User: My target is alpha-ketoglutarate decarboxylase from Streptomyces, possibly just one domain of it: MKGYNVKGGRVVFDIGDSAAELVSATPAAGWQMQVWTQPTWIRVTFTQDGHEVSVFCTWNGHPPMVQFDER

My starting design is this nanobody: EVQLVESGGGLVQAGGSLRLFCAASGFTSSIYISAWLRQAPGKRREWVATIALDGSTRYADSVKDRFTISRDNAKNTVSLQMNSLKPEDTAIYFCARFVYDLDDGLPIQRTYWGQGTQVTVSS

A model of the two together, with the target as the first chain:
């Protein structure tokens, strides 16, 4: 399992050799959270006052990789 | 319009080296992963290497320690340095970009491919 702390929350993935699962996602106090689970990727976005912090885990056509986006 | 164009393929003797290039144009800002894949005659397309936005890389076991993926953001290019080439590396090599986005709140994944560049390794 791999855990990631970002501004706005915490995300834990179970990352295998060829796919991943979302184990947990927890927003920090005052942040809202949205989760998208697709067959080959997961996106978790934390928002507060127009600020967005997103965590991606993707494995379509490649082994799982985690990426972050802040806006 | 979006476009990926590969170059640098050719004929090389076993043990030799080649460098492939992938030029990208027309892409907007999005979360993506760049990759190289290859397809030998009569075989399925296989993943070779990936590079993420933060520069982290992964390689298929069959090419590890021989191939290096890299990105030049100023030139909007991704390259694949291929060393110690073997006849088994003979294939069409494709540059790919896996793009992840939202369209009106809906999750979208799009995959873009170049037309491919032939690499032939003779013994």
């Amino acid at each position: 399992m791999k855990g990631y702390n970002v501004k706005g929350g915490r995300v834990v993935f179970d990352i295998g050799d060829s796919a991943a699962e979302l184990v947990s996602a927890t927003p920090a106090a005052g942040w809202q959270m949205q989760v998208w689970t697709q067959p080959t990727w997961i996106r978790v976005t934390f928002t507060q006052d127009g600020h967005e912090v997103s965590v991606f885990c993707t494995w379509n056509g490649h082994p799982p990789m985690v990426q972050f986006d802040e806006r | 319009e979006v476009q990926l164009v590969e170059s640098g393929g050719g004929l090389v003797q076993a043990g030799g080296s080649l460098r492939l290039f992938c030029a990208a144009s027309g892409f907007t800002s999005s979360i993506y992963i760049s990759a190289w894949l290859r397809q030998a005659p009569g075989k399925r397309r296989e993943w070779v290497a990936t590079i993420a936005l933060d520069g982290s890389t992964r390689y298929a076991d069959s090419v590890k320690d021989r191939f290096t993926i890299s990105r030049d953001n100023a030139k909007n290019t991704v390259s694949l340095q291929m060393n110690s080439l073997k006849p088994e590396d003979t294939a069409i090599y494709f540059c790919a970009r896996f793009v992840y986005d939202l369209d009106d709140g809906l999750p979208i994944q799009r995959t873009y491919w170049g037309q491919g560049t032939q690499v032939t390794v003779s013994s």

How does it sit on the target?

Reply: All structures and binding effects here are computed, not measured. Numbering runs sequentially along each chain rather than by an antibody scheme.

The nanobody covers several strands and their adjoining loops. Its CDR1 and CDR2 gather around target M65 and Q67, with binder Y32 and L53 making backbone hydrogen bonds to Q67. In CDR3, F98 rests on the target's N60 to H62 loop, while Y100, L102 and P107 cover an aromatic patch formed by target W36, W41 and F56. This design is the first parent, and any design that beats the parent replaces it.

User: Suppose F98H+G105L goes into the binder. What happens to binding?

Reply: It is predicted to weaken sharply. H98 hydrogen bonds to the backbone of target N60 but covers less of that loop, and L105 loses the glycine's backbone hydrogen bond to target W36. Either loss could be responsible.

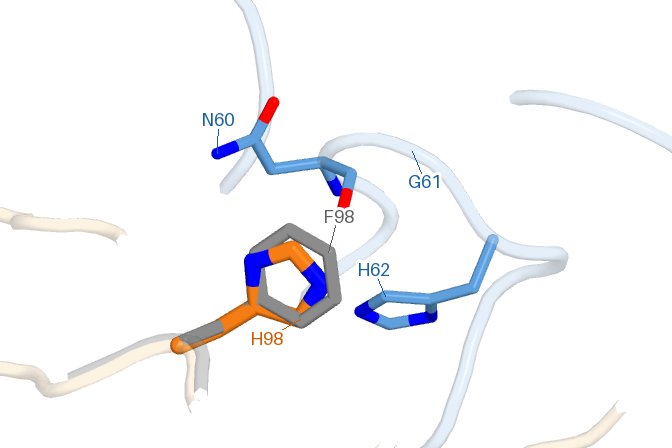
F98H beside target N60, G61 and H62, with the old side chain gray, the new one orange and target residues blue. In every panel, a dashed line is a polar contact in that particular model; some don't hold up in repeat predictions, and the text doesn't count them.

User: Does A52E+F98T+P107Q outperform the parent?

Reply: No, it is predicted to do far worse. In the parent, these positions lie against target Q67, the N60 loop and the tryptophans, respectively. Polar replacements may suit those surfaces poorly, but the design has no reliable placement to check.

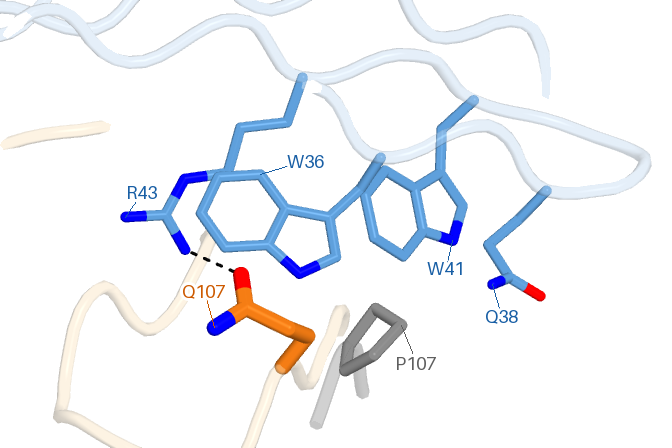
P107Q with target W36, Q38, W41 and R43.

User: Does I33H+P107L leave binding unchanged?

Reply: No, predicted binding goes down. H33 gains hydrogen bonds to target H62 and Q67, while L107 leaves target W36 and Q38 for F56. The nanobody shifts and loses contacts at its own W47, T50 and A52, which may outweigh the new bonds.

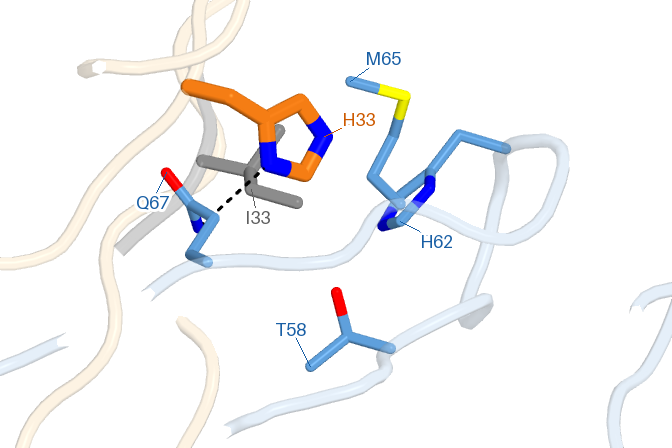
I33H among target T58, H62, M65 and Q67.

User: What's the likely effect of Y100I+Q109E?

Reply: A loss in binding is expected. Both positions let go of target W41, and E109 hydrogen bonds to target T58 and H62 instead of N60. Placing a charge in the interface may cost more than those bonds repay.

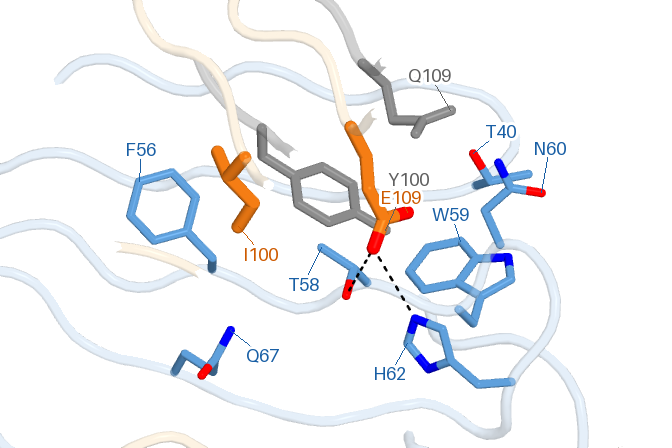
Y100I+Q109E near target F56, T58, N60 and H62.

User: Suppose the binder carries Y32N+I33M. What happens?

Reply: Modelled binding becomes much weaker. The longer M33 reaches target H62, but N32 only grazes target Q67 and loses the backbone hydrogen bond. The tyrosine may help hold CDR1 in the shape that bond needs.

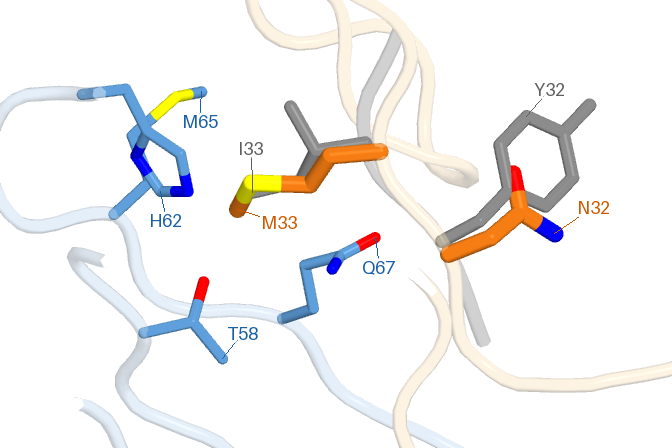
Y32N+I33M with target H62, M65 and Q67.

User: Does A52I+Y100N bind better than the parent?

Reply: Yes, it is predicted to, and it becomes the parent. I52 spans target M65 and Q67, where alanine reaches only Q67. N100 keeps target F56 but gives up W41 and T58. Extra hydrophobic contact with the methionine is a plausible benefit, though neither change appears alone.

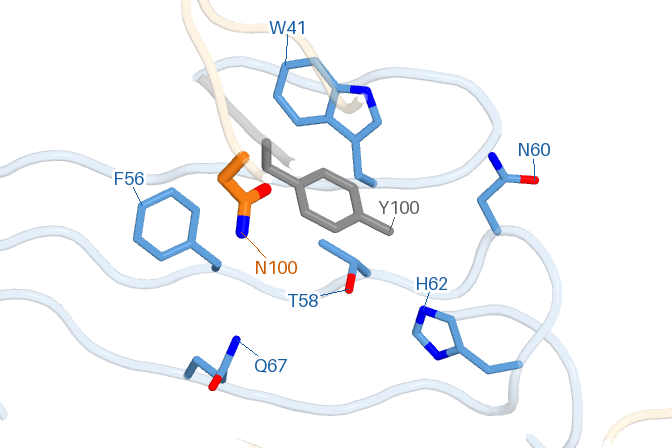
Y100N near target W41, F56 and T58.

User: Does adding T50S+R58Y leave binding as it is?

Reply: No, computed binding goes up, so both changes carry forward. S50 touches target M65 as the threonine does. Binder Y58 also stays on M65, dropping the arginine's contact with target P63 and its hydrogen bond to the P64 backbone. Binder W47 now meets M65 too, suggesting a snugger enclosure for the methionine.

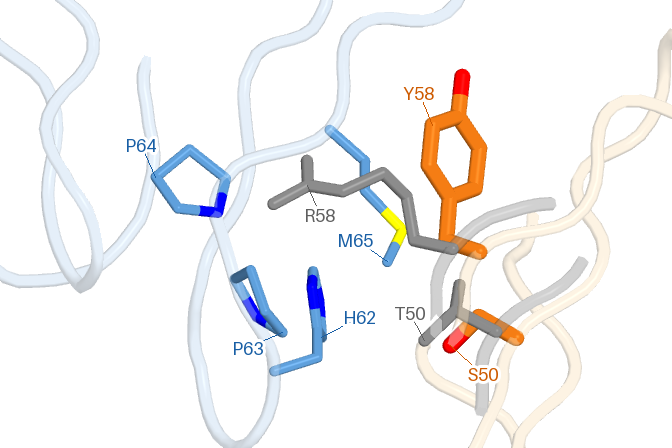
T50S+R58Y beside target H62, P63, P64 and M65.

User: What is F98Y+P107K likely to do?

Reply: The predicted effect is a loss in binding. Y98 keeps the loop contacts and adds a hydrogen bond to the backbone of target G61. K107, however, loses target W41 and puts a positive charge near target R43, so repulsion may contribute.

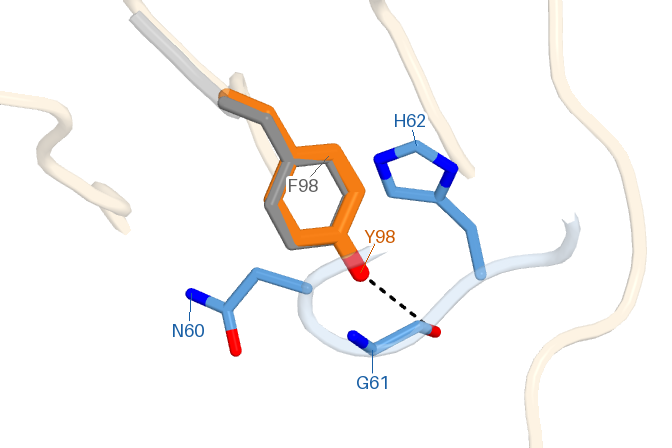
F98Y with target N60, G61 and H62.

User: If I52R+Y58I is introduced, what happens?

Reply: Binding is expected to fall a long way. R52 keeps target Q67 but loses M65, while binder I58 still meets M65 with a smaller, nonaromatic side chain. Together they may thin the hydrophobic cover over that residue.

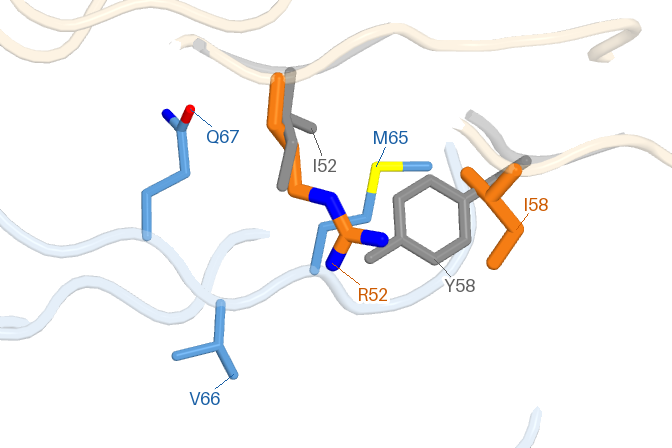
I52R+Y58I near target M65, V66 and Q67.

User: Does I52A+F98Y+N100I beat the parent?

Reply: No, its predicted binding is far poorer. Alanine removes the bulk that reaches target M65, and the other changes alter residues facing the target's N60 loop and F56. No dependable bound arrangement emerges, so contacts cannot settle the cause.

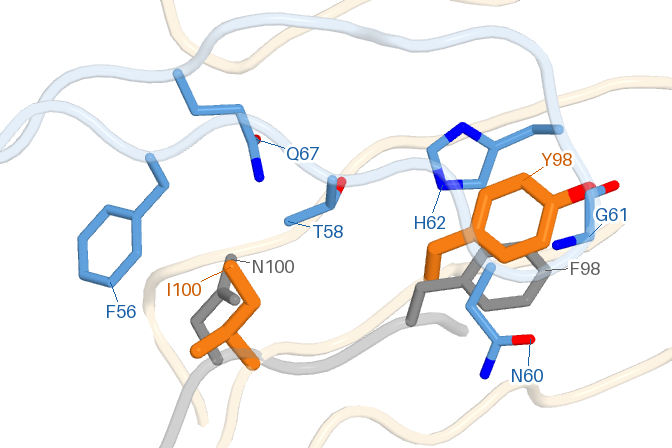
F98Y+N100I with target F56, T58, N60, G61 and H62.

User: Is binding unchanged by P107L+Q109H?

Reply: No, it is expected to drop. L107 keeps the proline's partners, H109 stays on target W41 and hydrogen bonds to T40, and binder D101 gains a salt bridge to target R71. These contacts do not explain the loss.

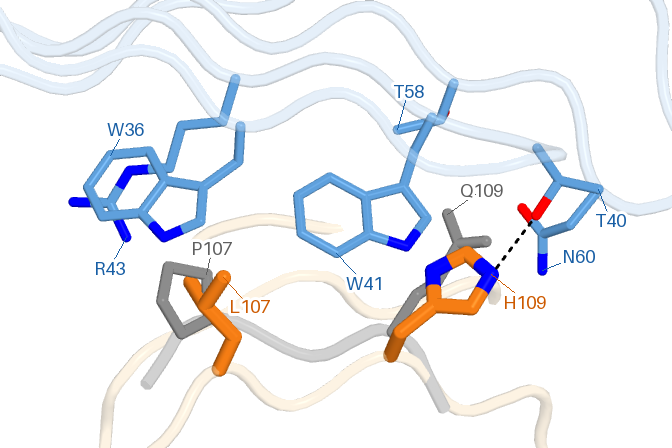
P107L+Q109H among target W36, T40, W41, R43 and N60.

User: What's the likely effect of S50T+F98R?

Reply: A large loss is predicted, with no trustworthy bound structure to inspect. T50 is tolerated in earlier parents, so suspicion falls on R98, which replaces a flat ring against the target's N60 loop with a flexible, charged chain.

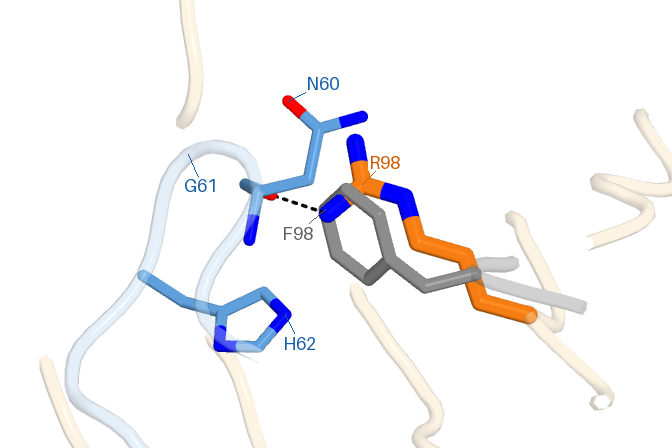
F98R beside target N60, G61 and H62.

User: Suppose the changes are Y32T+F98H. How does binding respond?

Reply: It is expected to weaken greatly. T32 loses the backbone hydrogen bond to target Q67 and hardly reaches it. H98 hydrogen bonds to target N60 but no longer lies against G61. Both patterns echo earlier losing designs, and either could matter.

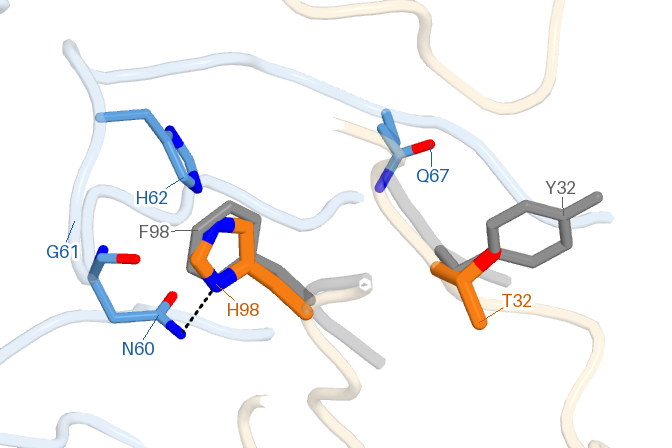
Y32T+F98H with target N60, G61, H62 and Q67.

User: Does Y32F+I33Y outperform the parent?

Reply: No, it is predicted to fall far short. F32 touches target F56 and Q67 but lacks the backbone hydrogen bond. Y33 spreads from target M65 onto T58, H62 and Q67, while binder F98 loses target G61. Despite its added contacts, the bulky tyrosine may crowd its neighbors.

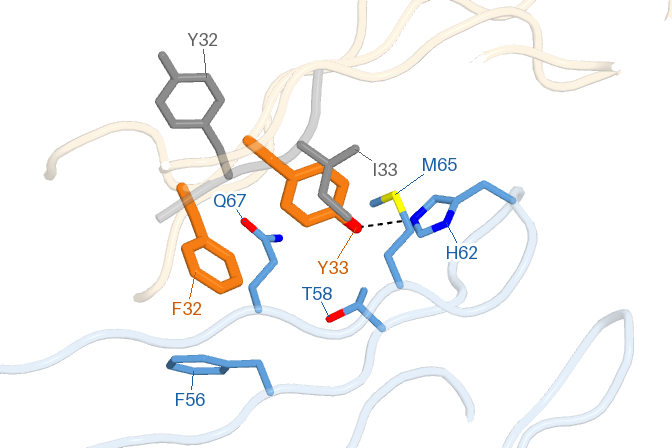
Y32F+I33Y among target F56, T58, H62, M65 and Q67.

User: Does L53N+N100L+Q109K leave binding unchanged?

Reply: No, modelled binding goes down steeply. N53 keeps the backbone hydrogen bond to target Q67 but loses the leucine's packing there. L100 gains target T58, while K109 leaves target W41. The lost packing may outweigh the gain.

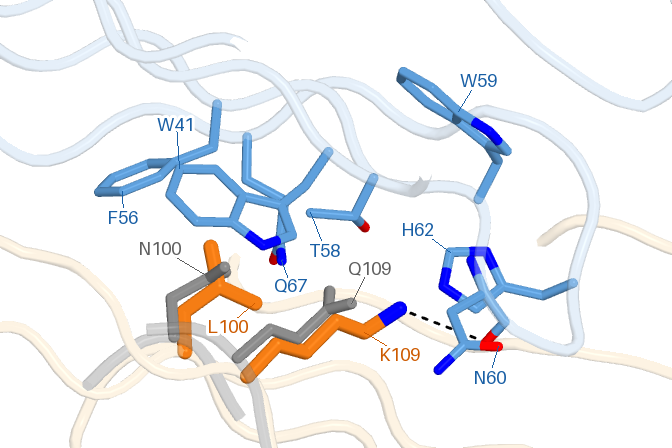
N100L+Q109K near target W41, F56, T58 and N60.

User: What should I expect from I31M+I33V+N100V?

Reply: A predicted gain in binding, and all three changes are kept. M31 stays on target F56 and trades D69 for Q67. V33 touches target H62 as well as M65, and V100 extends from target F56 to W41 and T58. Binder L102 also settles against target W36 and R43. Better nonpolar coverage of the aromatic patch may explain the gain, but no single change can take the credit.

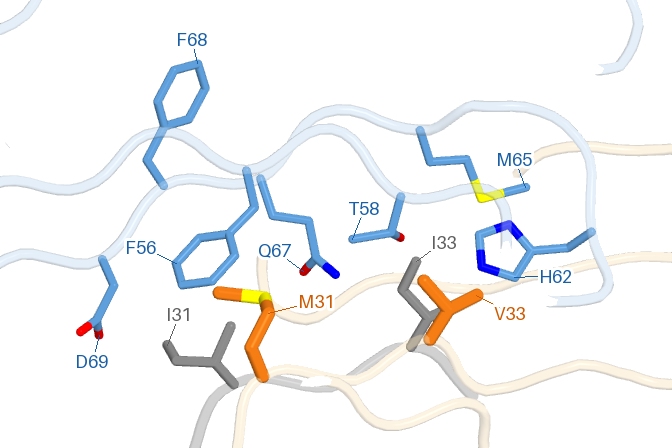
I31M+I33V with target F56, H62, M65, Q67 and D69.

User: Which design is best overall?

Reply: The one carrying I31M+I33V+T50S+A52I+R58Y+Y100V relative to the start. It is predicted to bind far better than the starting design, with a confidently modelled interface.

Its sequence is: EVQLVESGGGLVQAGGSLRLFCAASGFTSSMYVSAWLRQAPGKRREWVASIILDGSTYYADSVKDRFTISRDNAKNTVSLQMNSLKPEDTAIYFCARFVVDLDDGLPIQRTYWGQGTQVTVSS

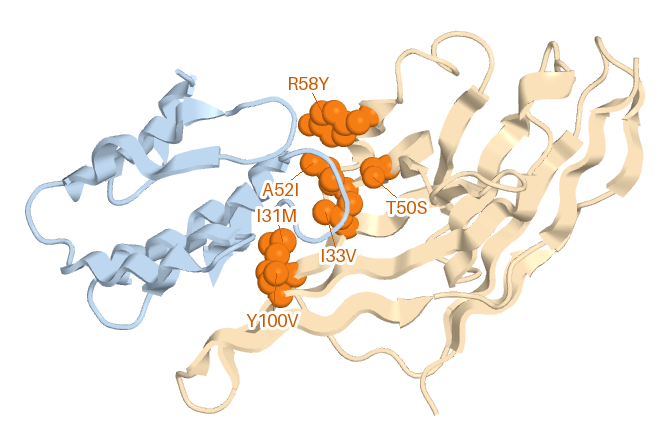
The whole final complex, with the target pale blue, the binder pale orange and side chains that differ from the start as orange spheres.

User: What does this target want from a binder?

Reply: The predictions favor close, largely nonpolar packing, though the changes come in groups, so each preference is an inference. Around target M65, they favor a hydrophobic I52, aromatic W47 and Y58, and compact V33 and S50 on the binder. Target Q67 takes backbone hydrogen bonds from binder Y32 and L53, and every design that replaces Y32 loses that residue's bond.

The target's N60 to H62 loop appears to suit phenylalanine at binder position 98, since every design replacing it fares worse. Over the target's W36, W41 and F56, the favored binder set is M31, V100, L102 and P107, with a neutral Q109 hydrogen bonding to target T40 and W41. Position 100 follows no simple rule, as asparagine and valine appear in improved designs, but isoleucine and leucine in poorer ones.

The predictions argue against long or bulky side chains at binder position 33, charges at 52, 98, 107 or 109, and giving up established packing for extra hydrogen bonds.